How does an antibody grip a surface where charged and greasy side chains lie side by side, among glycines that offer only backbone? Burying the greasy parts pays, but burying a charge without a partner costs. That is the problem posed by this site on a DUF6482 family protein from Pseudomonas aeruginosa.

Target: MNMQDLAGRVQAGHIDALHLVSLEGGIYVLEAQMGGRAYPVEDDLGQPVSLRSVEHARQVLRGLDRVPVSLVS

Starting antibody Fv: VH: QVQLVESGGGVVQPGRSLRLSCAASGFTFSDYAMHWVRQAPGKGLEWVAVIFKRPSIKYYTDSVKGRFTISRDNSKNTLYLQMNTLRAEDTAVYYCARTLNDDPSVDSFGISVWGKGTTVTVSS VL: DIQMTQSPSSLSASVGDRVTITCRASQSISKYLNWYQQKPGKAPKLLIYAASSLQSGVPSRFSGSGSGTDFTLTISSLQPEDFATYYCQQDYSARWTFGGGTKVEIK

Folding the sequences together gives this model.
């Protein structure tokens, strides 16, 4: 799902959690937990959104505060 | 000794395909994200693609997306680039690249290991 | 994608000169900038990582500075072996981009 879809689904209460999945080399990808399944969050080019830090993730996810964010490996 | 050796370059006509290989040695290949970087004659460096330790996680530069596929075979310590529908603008030296190690104190993905490159020429 | 703009595209200098090369990012990339040196017919060589950290084996006359959008590579006293092309590159995103390069030539 892209960021707009994610925002809409968070507003609708469909997203249980967001996982920051650590890739080797300190880059994170974002997965949305919905209905017991993980869905990659993608940019407008259909590629996974990449994040350089947990702090960067908080800035990108501003306005989605109602959903817990967990770091996973 | 850490080493990357590219192969599979050549001269081909537009619209044809080539597969590049990069043989890795001297490190635990499966623990690293791997990259392709290219350089057209007389031009600058251009990043092409990355494949991560989770090989389903891949990124491409826009000009090659849909035409090129990065892949890896960890059992053979080999990185691949499948190049389909080649165009004249794909003419370049292609480098295999590995970043600085995973040491958290470094906090950088600067490319510390480069192959010698393999040349791809796309011309009629 | 994050655009990296290097300037100048080329410069001429004499041995012993202080040389300054700049790199601008189209958005903040924090400290996640690397500098490379490349000589004709050779693969690039990493000089500086994380904006200001000197790679092992690189002479101390090379230094990097900056954060956010504006970055500088400085060669304090140019040596004959420093005539090369220099590139900046951001690793803030998994989709890396390089600057266009700066060719340093003998005057």
């Amino acid at each position: 799902m892209n960021m707009q879809d994610l925002a809409g689904r968070v507003q609708a209460g469909h997203i249980d959690a967001l996982h920051l999945v650590s890739l080797e080399g300190g880059i994170y990808v974002l997965e949305a937990q919905m209905g017991g399944r993980a869905y990659p969050v993608e940019d407008d080019l259909g590629q996974p959104v990449s994040l350089r830090s947990v702090e960067h993730a908080r800035q990108v996810l501003r306005g989605l505060d109602r959903v817990p964010v967990s770091l996973v490996s | 000794q850490v080493q990357l050796v590219e192969s599979g370059g050549g001269v081909v006509q537009p619209g044809r395909s080539l597969r590049l290989s990069c043989a890795a040695s001297g490190f635990t290949f499966s623990d690293y994200a791997m990259h392709w970087v290219r350089q057209a004659p007389g031009k600058g460096l251009e990043w092409v693609a990355v494949i991560f330790k989770r090989p389903s996680i891949k990124y491409y530069t826009d000009s090659v997306k849909g035409r090129f596929t990065i892949s890896r075979d960890n059992s053979k310590n080999t990185l691949y680039l499948q190049m389909n529908t080649l165009r004249a603008e794909d003419t370049a030296v292609y480098y295999c690249a590995r970043t600085l190690n995973d040491d958290p104190s470094v906090d950088s993905f600067g490319i510390s290991v480069w192959g010698k490159g393999t040349t791809v020429t796309v011309s009629s | 994608d994050i655009q990296m703009t290097q300037s100048p595209s080329s410069l001429s200098a004499s041995v012993g000169d202080r040389v300054t090369i700049t790199c601008r990012a189209s958005q903040s990339i924090s400290k996640y900038l690397n500098w490379y040196q490349q000589k004709p017919g050779k693969a690039p060589k990493l000089l500086i990582y994380a904006a200001s950290s000197l790679q092992s084996g690189v002479p101390s006359r090379f230094s990097g500075s900056g954060s956010g959008t504006d970055f500088t590579l400085t060669i304090s006293s140019l040596q004959p072996e420093d005539f090369a092309t220099y590139y900046c590159q951001q690793d803030y995103s998994a989709r890396w981009t390089f600057g266009g390069g700066t060719k340093v030539e003998i005057k």

Numbering runs sequentially along each chain. All structures and outcomes here are computed, and none has been tested experimentally. Each variant is compared with the reference, the best design so far.

What comes of changing heavy tyrosine 59 to aspartate in CDR-H2 and light tyrosine 92 to leucine in CDR-L3? The variant ranks lower. Neither it nor the starting design docks convincingly, so contacts cannot say why.

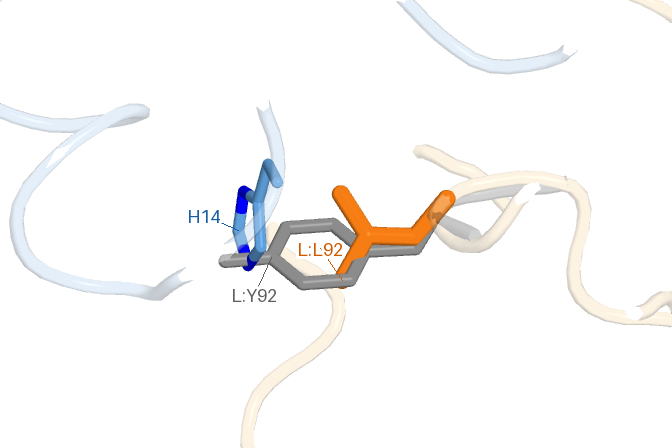
Light tyrosine 92 to leucine, with the old binder overlaid on the new pose, the old side chain gray, the new orange and target His14 blue. Only one of the repeated predictions is pictured each time, with dashes for its possible hydrogen bonds; a bond that most other predictions lack is treated as absent in the text.

What about heavy phenylalanine 109 to leucine, in CDR-H3? Predicted binding is far stronger, and this becomes the reference. A well-defined complex appears, with the leucine against target Glu24, Gly25 and Ile27. A smaller, nonaromatic side chain may fit this turn better than a rigid ring.

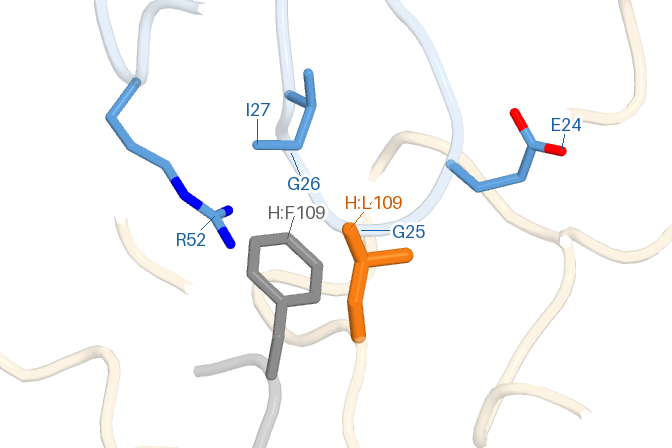
Heavy phenylalanine 109 to leucine, with target Glu24, Gly25 and Ile27.

Suppose we change heavy tyrosine 59 to glycine, heavy valine 106 to arginine and light serine 93 to tyrosine? We expect a weaker binder. Heavy Tyr59 lies across target Gln47, Pro48 and Ser50 and hydrogen-bonds to the Pro48 backbone, whereas glycine only grazes Gln47. The arginine stays peripheral. Losing the ring plausibly outweighs the gains, which include a hydrogen bond from light Tyr93 to target Asp43.

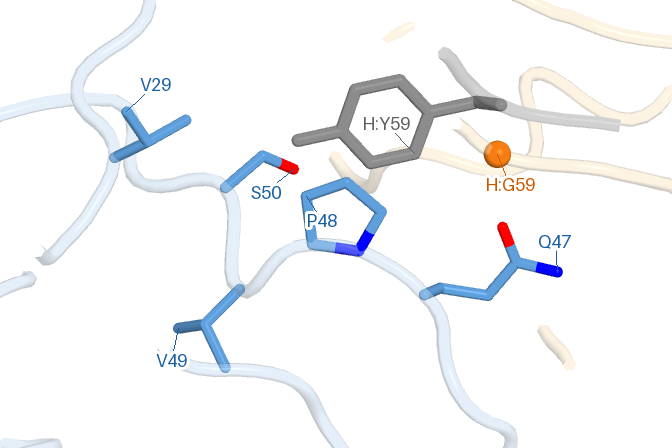
Heavy tyrosine 59 to glycine, with target Gln47, Pro48 and Ser50.

How do heavy serine 108 to glycine and heavy leucine 109 to phenylalanine fare together? They are predicted to be deleterious. Glycine keeps the backbone hydrogen bond to target Gly25, but phenylalanine misses target Ile27, and heavy Asp107 loses its salt bridge to target Arg52. The loop may be sitting less snugly.

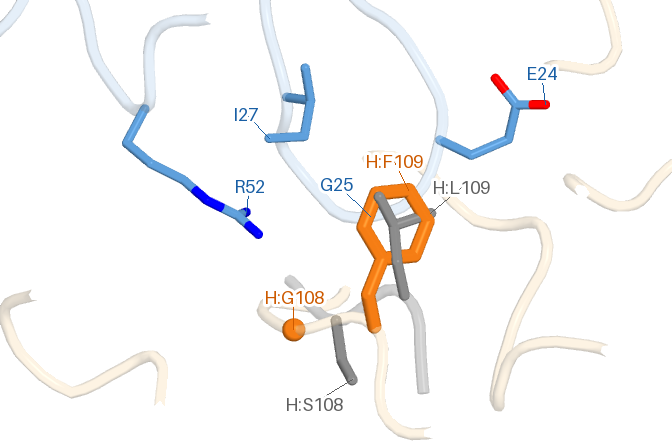
Heavy serine 108 to glycine and leucine 109 to phenylalanine, with target Gly25, Ile27 and Arg52.

What follows from heavy tyrosine 59 to isoleucine, heavy aspartate 102 to asparagine and light tyrosine 32 to serine? The ranking hardly moves. Isoleucine retains only target Pro48, while the serine, in CDR-L1, hydrogen-bonds to target Arg52 instead of resting against it. Elsewhere, packing is lost at target Ile27 and gained at Val21, so the changes may cancel.

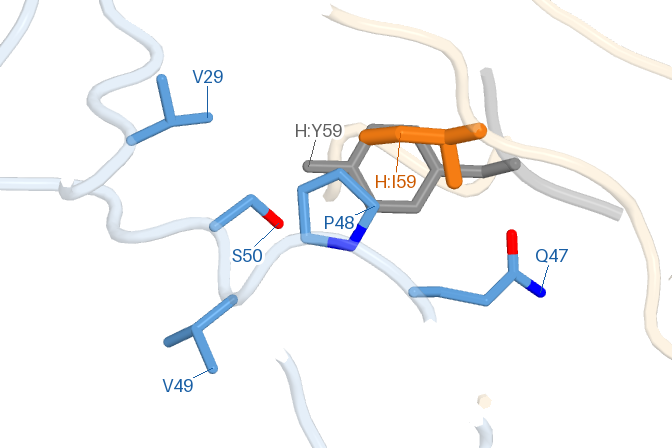
Heavy tyrosine 59 to isoleucine, with target Gln47, Pro48 and Ser50.

And heavy tyrosine 59 to tryptophan with light tyrosine 32 to methionine? The pair is predicted to be neutral. Tryptophan keeps tyrosine's contacts and adds target Val29, and methionine still lies against target Arg52. That arginine loses its salt bridges to heavy Asp107 and light Asp91, perhaps offsetting the extra packing.

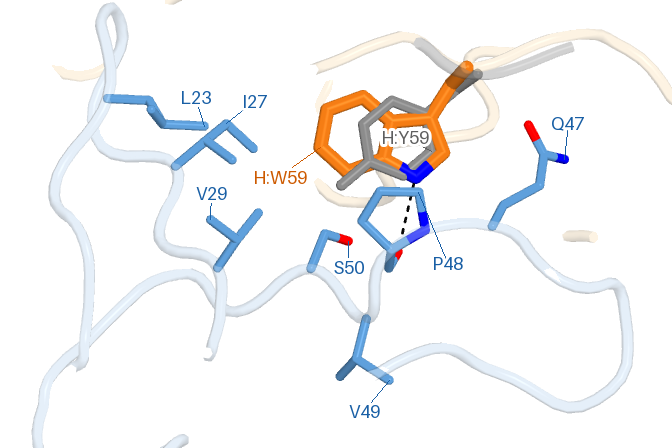
Heavy tyrosine 59 to tryptophan, with target Val29, Gln47, Pro48 and Ser50.

What if heavy proline 104 to leucine accompanies light tyrosine 32 to serine? Predicted binding is far weaker, and no reliable complex remains. In the reference, heavy Pro104 shares a backbone hydrogen bond with target Gly26. Since the serine is tolerated in an earlier combination, suspicion falls on lost CDR-H3 rigidity, though that substitution is not isolated.

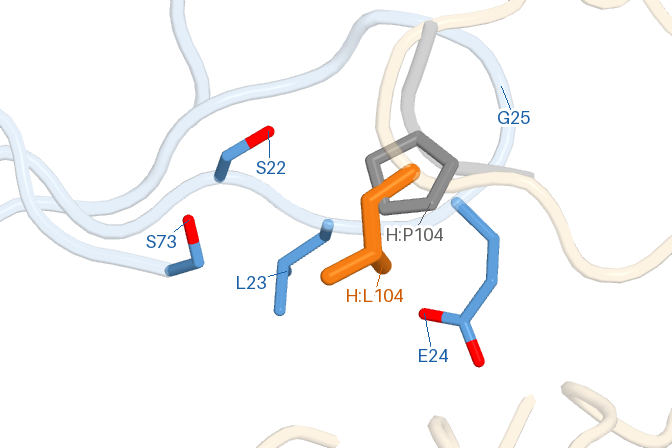
Heavy proline 104 to leucine, with target Leu23, Glu24 and Gly25.

How about heavy valine 106 to serine with light arginine 95 to proline? This variant ranks about level. Both original residues merely brush the target, and neither replacement holds a lasting contact, so there seems little to lose.

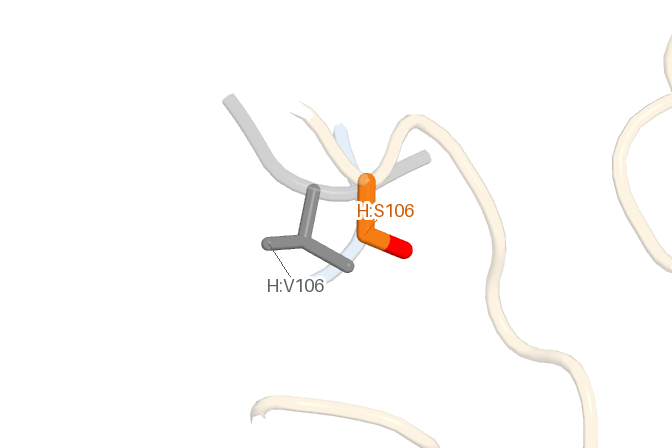
Heavy valine 106 to serine, with no target residue near enough to draw.

What does light tyrosine 32 to proline do alone? It ranks lower. Proline still meets target Arg52, but heavy Phe52 loses target Ile27. The constrained backbone may shift how the antibody sits.

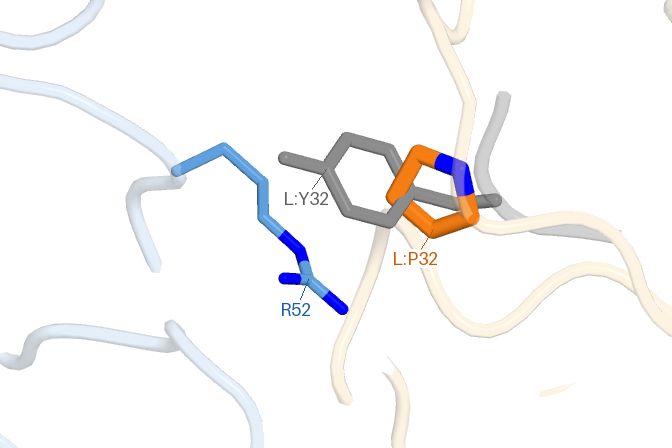
Light tyrosine 32 to proline, with target Arg52.

Where do heavy phenylalanine 52 to tryptophan and light tyrosine 32 to histidine lead? The variant is expected to be a far weaker binder. Tryptophan, in CDR-H2, still covers target Leu23, Glu24 and Ile27, and histidine still meets target Arg52. Heavy Ala33 loses its packing against target Glu24, which hints at crowding but hardly explains so large a drop.

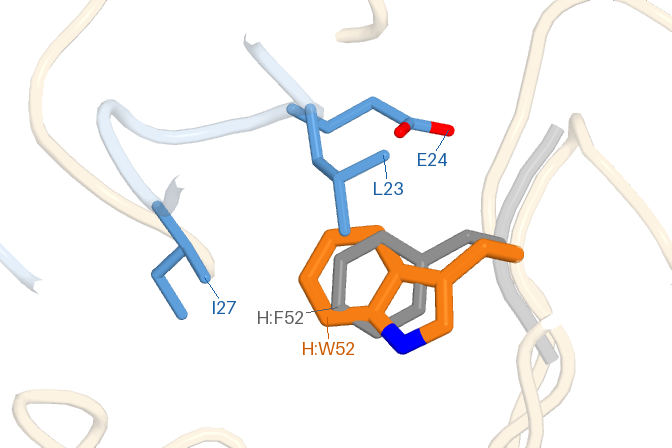
Heavy phenylalanine 52 to tryptophan, with target Leu23, Glu24 and Ile27.

What happens with heavy aspartate 103 to tyrosine, in CDR-H3? Predicted binding is weaker. Aspartate only skims target Gly25, while tyrosine covers Gly25 and Gly26 and hydrogen-bonds to target Tyr28. However, the backbone hydrogen bond between light Tyr92 and target Arg52 disappears, suggesting that a local gain can cost more elsewhere.

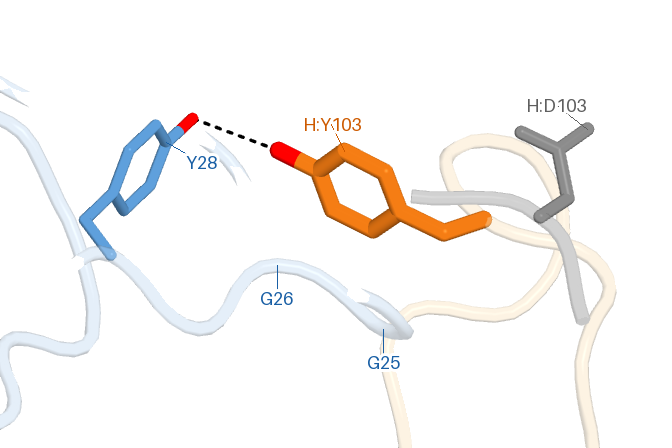
Heavy aspartate 103 to tyrosine, old binder overlaid on the new pose, with target Gly25, Gly26 and Tyr28.

And heavy aspartate 103 to glutamate? This substitution is predicted to be neutral. It preserves the charge and makes no persistent contact, presumably leaving the interface undisturbed.

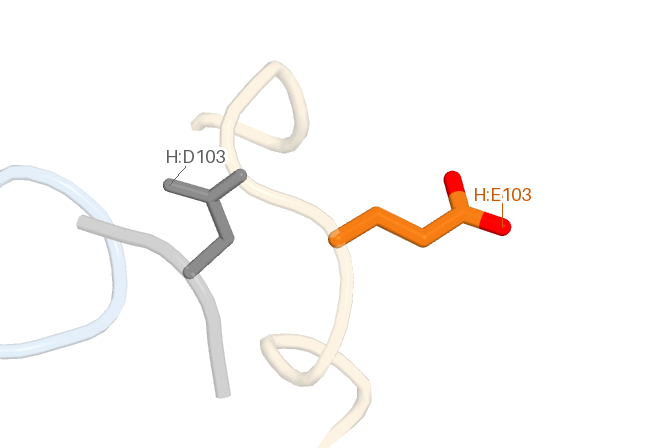
Heavy aspartate 103 to glutamate, old binder overlaid on the new pose, with no target residue in range.

Suppose we combine heavy aspartate 31 to asparagine, heavy lysine 53 to tyrosine and light tyrosine 92 to histidine? The variant ranks lower. Heavy Asn31 stays marginal, and heavy Tyr53 adds target Leu23 while keeping Glu24. Light His92, though, gives up tyrosine's packing against target Arg52 and His56 and the backbone hydrogen bond to Arg52, a plausible source of the loss.

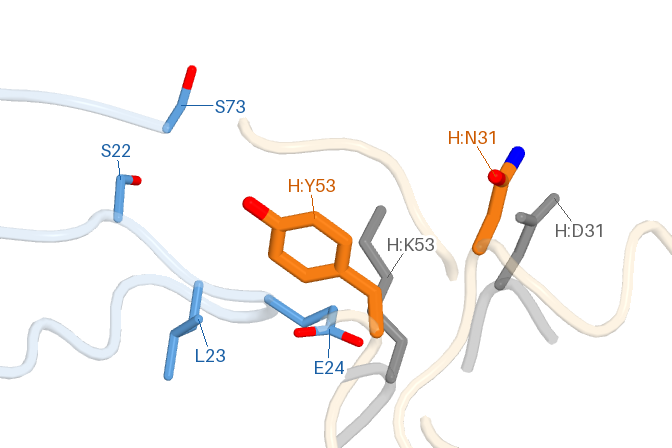
Heavy lysine 53 to tyrosine and aspartate 31 to asparagine, with target Leu23 and Glu24.

What of tyrosine 59 to phenylalanine, aspartate 102 to serine and leucine 109 to methionine, all in the heavy chain? Together they are predicted to be beneficial, and all three enter the reference. Phenylalanine keeps target Pro48 and Ser50 but loses Gln47 and the hydrogen bond. Methionine lies against only target Gly25, and serine, like aspartate, grazes target Glu24. These sparser contacts do not explain the gain, and no single substitution can claim it.

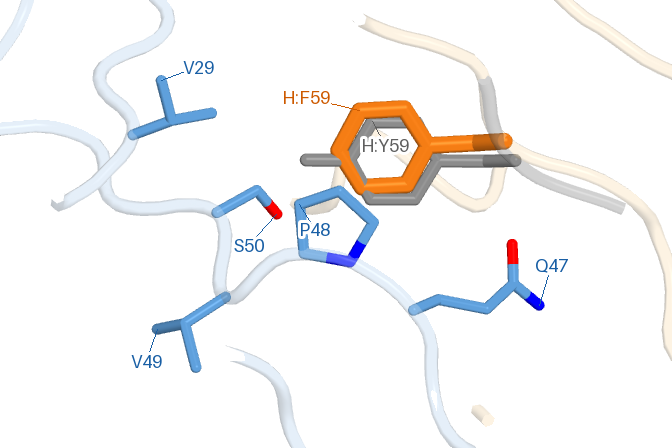
Heavy tyrosine 59 to phenylalanine, with target Gln47, Pro48 and Ser50.

How does heavy lysine 53 to serine fare alongside light tryptophan 96 to phenylalanine? Predicted binding is stronger, and both are carried forward. Serine keeps the backbone hydrogen bond to target Glu24 and trades lysine's packing for a side-chain hydrogen bond, a natural pairing of hydroxyl and carboxylate. Neither ring at light position 96 steadily touches the target, yet light Tyr92 gains a hydrogen bond to target His56 and light Arg95 settles against target Gln47. Either substitution could therefore contribute.

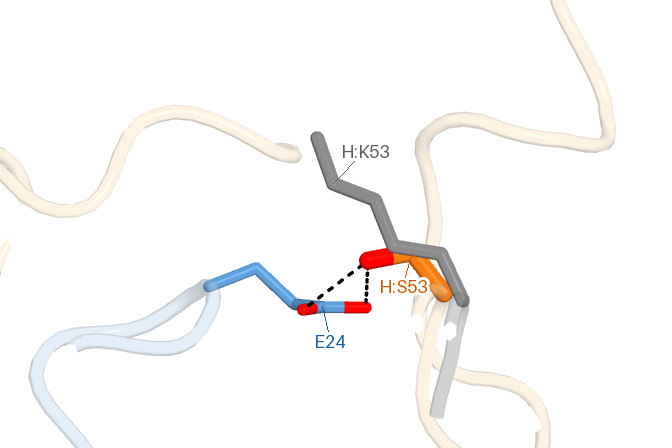
Heavy lysine 53 to serine, with target Glu24.

What if the heavy chain takes serine 53 to lysine, phenylalanine 59 to tyrosine and valine 106 to aspartate? We expect a weaker binder. Tyrosine regains its hydrogen bond to target Pro48, but lysine forfeits the side-chain bond to target Glu24, and aspartate finds no steady partner. Light Arg95 also loses target Gln47 and a salt bridge to target Asp43. The losses apparently dominate.

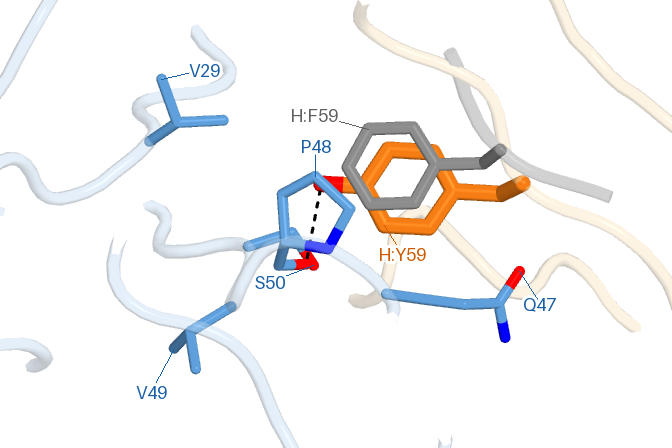
Heavy phenylalanine 59 to tyrosine, with target Gln47, Pro48 and Ser50.

The best design thus carries heavy Ser53, Phe59, Ser102 and Met109 with light Phe96. It ranks far higher than the start and has a confidently modelled interface.

Final design: VH: QVQLVESGGGVVQPGRSLRLSCAASGFTFSDYAMHWVRQAPGKGLEWVAVIFSRPSIKFYTDSVKGRFTISRDNSKNTLYLQMNTLRAEDTAVYYCARTLNSDPSVDSMGISVWGKGTTVTVSS VL: DIQMTQSPSSLSASVGDRVTITCRASQSISKYLNWYQQKPGKAPKLLIYAASSLQSGVPSRFSGSGSGTDFTLTISSLQPEDFATYYCQQDYSARFTFGGGTKVEIK

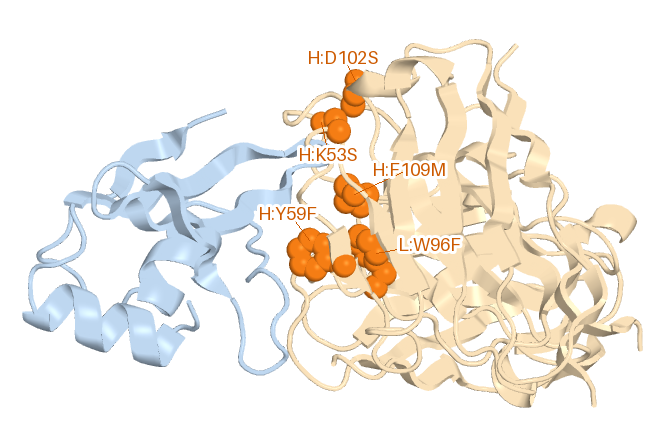
The final complex, with the target pale blue, the binder pale orange and side chains that differ from the start as orange spheres.

So what does this target want? Around target Leu23 to Ile27, the predictions favor phenylalanine at heavy 52, leucine or methionine at heavy 109, and a small hydrogen-bond donor at heavy 53 for target Glu24. They favor keeping heavy Pro104 and the backbone bond from heavy Ser108 to target Gly25. Target Pro48 appears to want a sizeable hydrophobic side chain at heavy 59, with no hydroxyl required. Target Arg52 is modelled between acids, heavy Asp107 and light Asp91, and rings, light Tyr32 and Tyr92, while heavy Arg54 and light Arg95 pair with target Glu31 and Asp43.

The predictions disfavor phenylalanine at heavy 109, tyrosine at heavy 103 and proline at light 32. On evidence from combined substitutions only, they also argue against enlarging heavy Phe52, stripping heavy 59 of its bulk, or replacing heavy Pro104 or light Tyr92.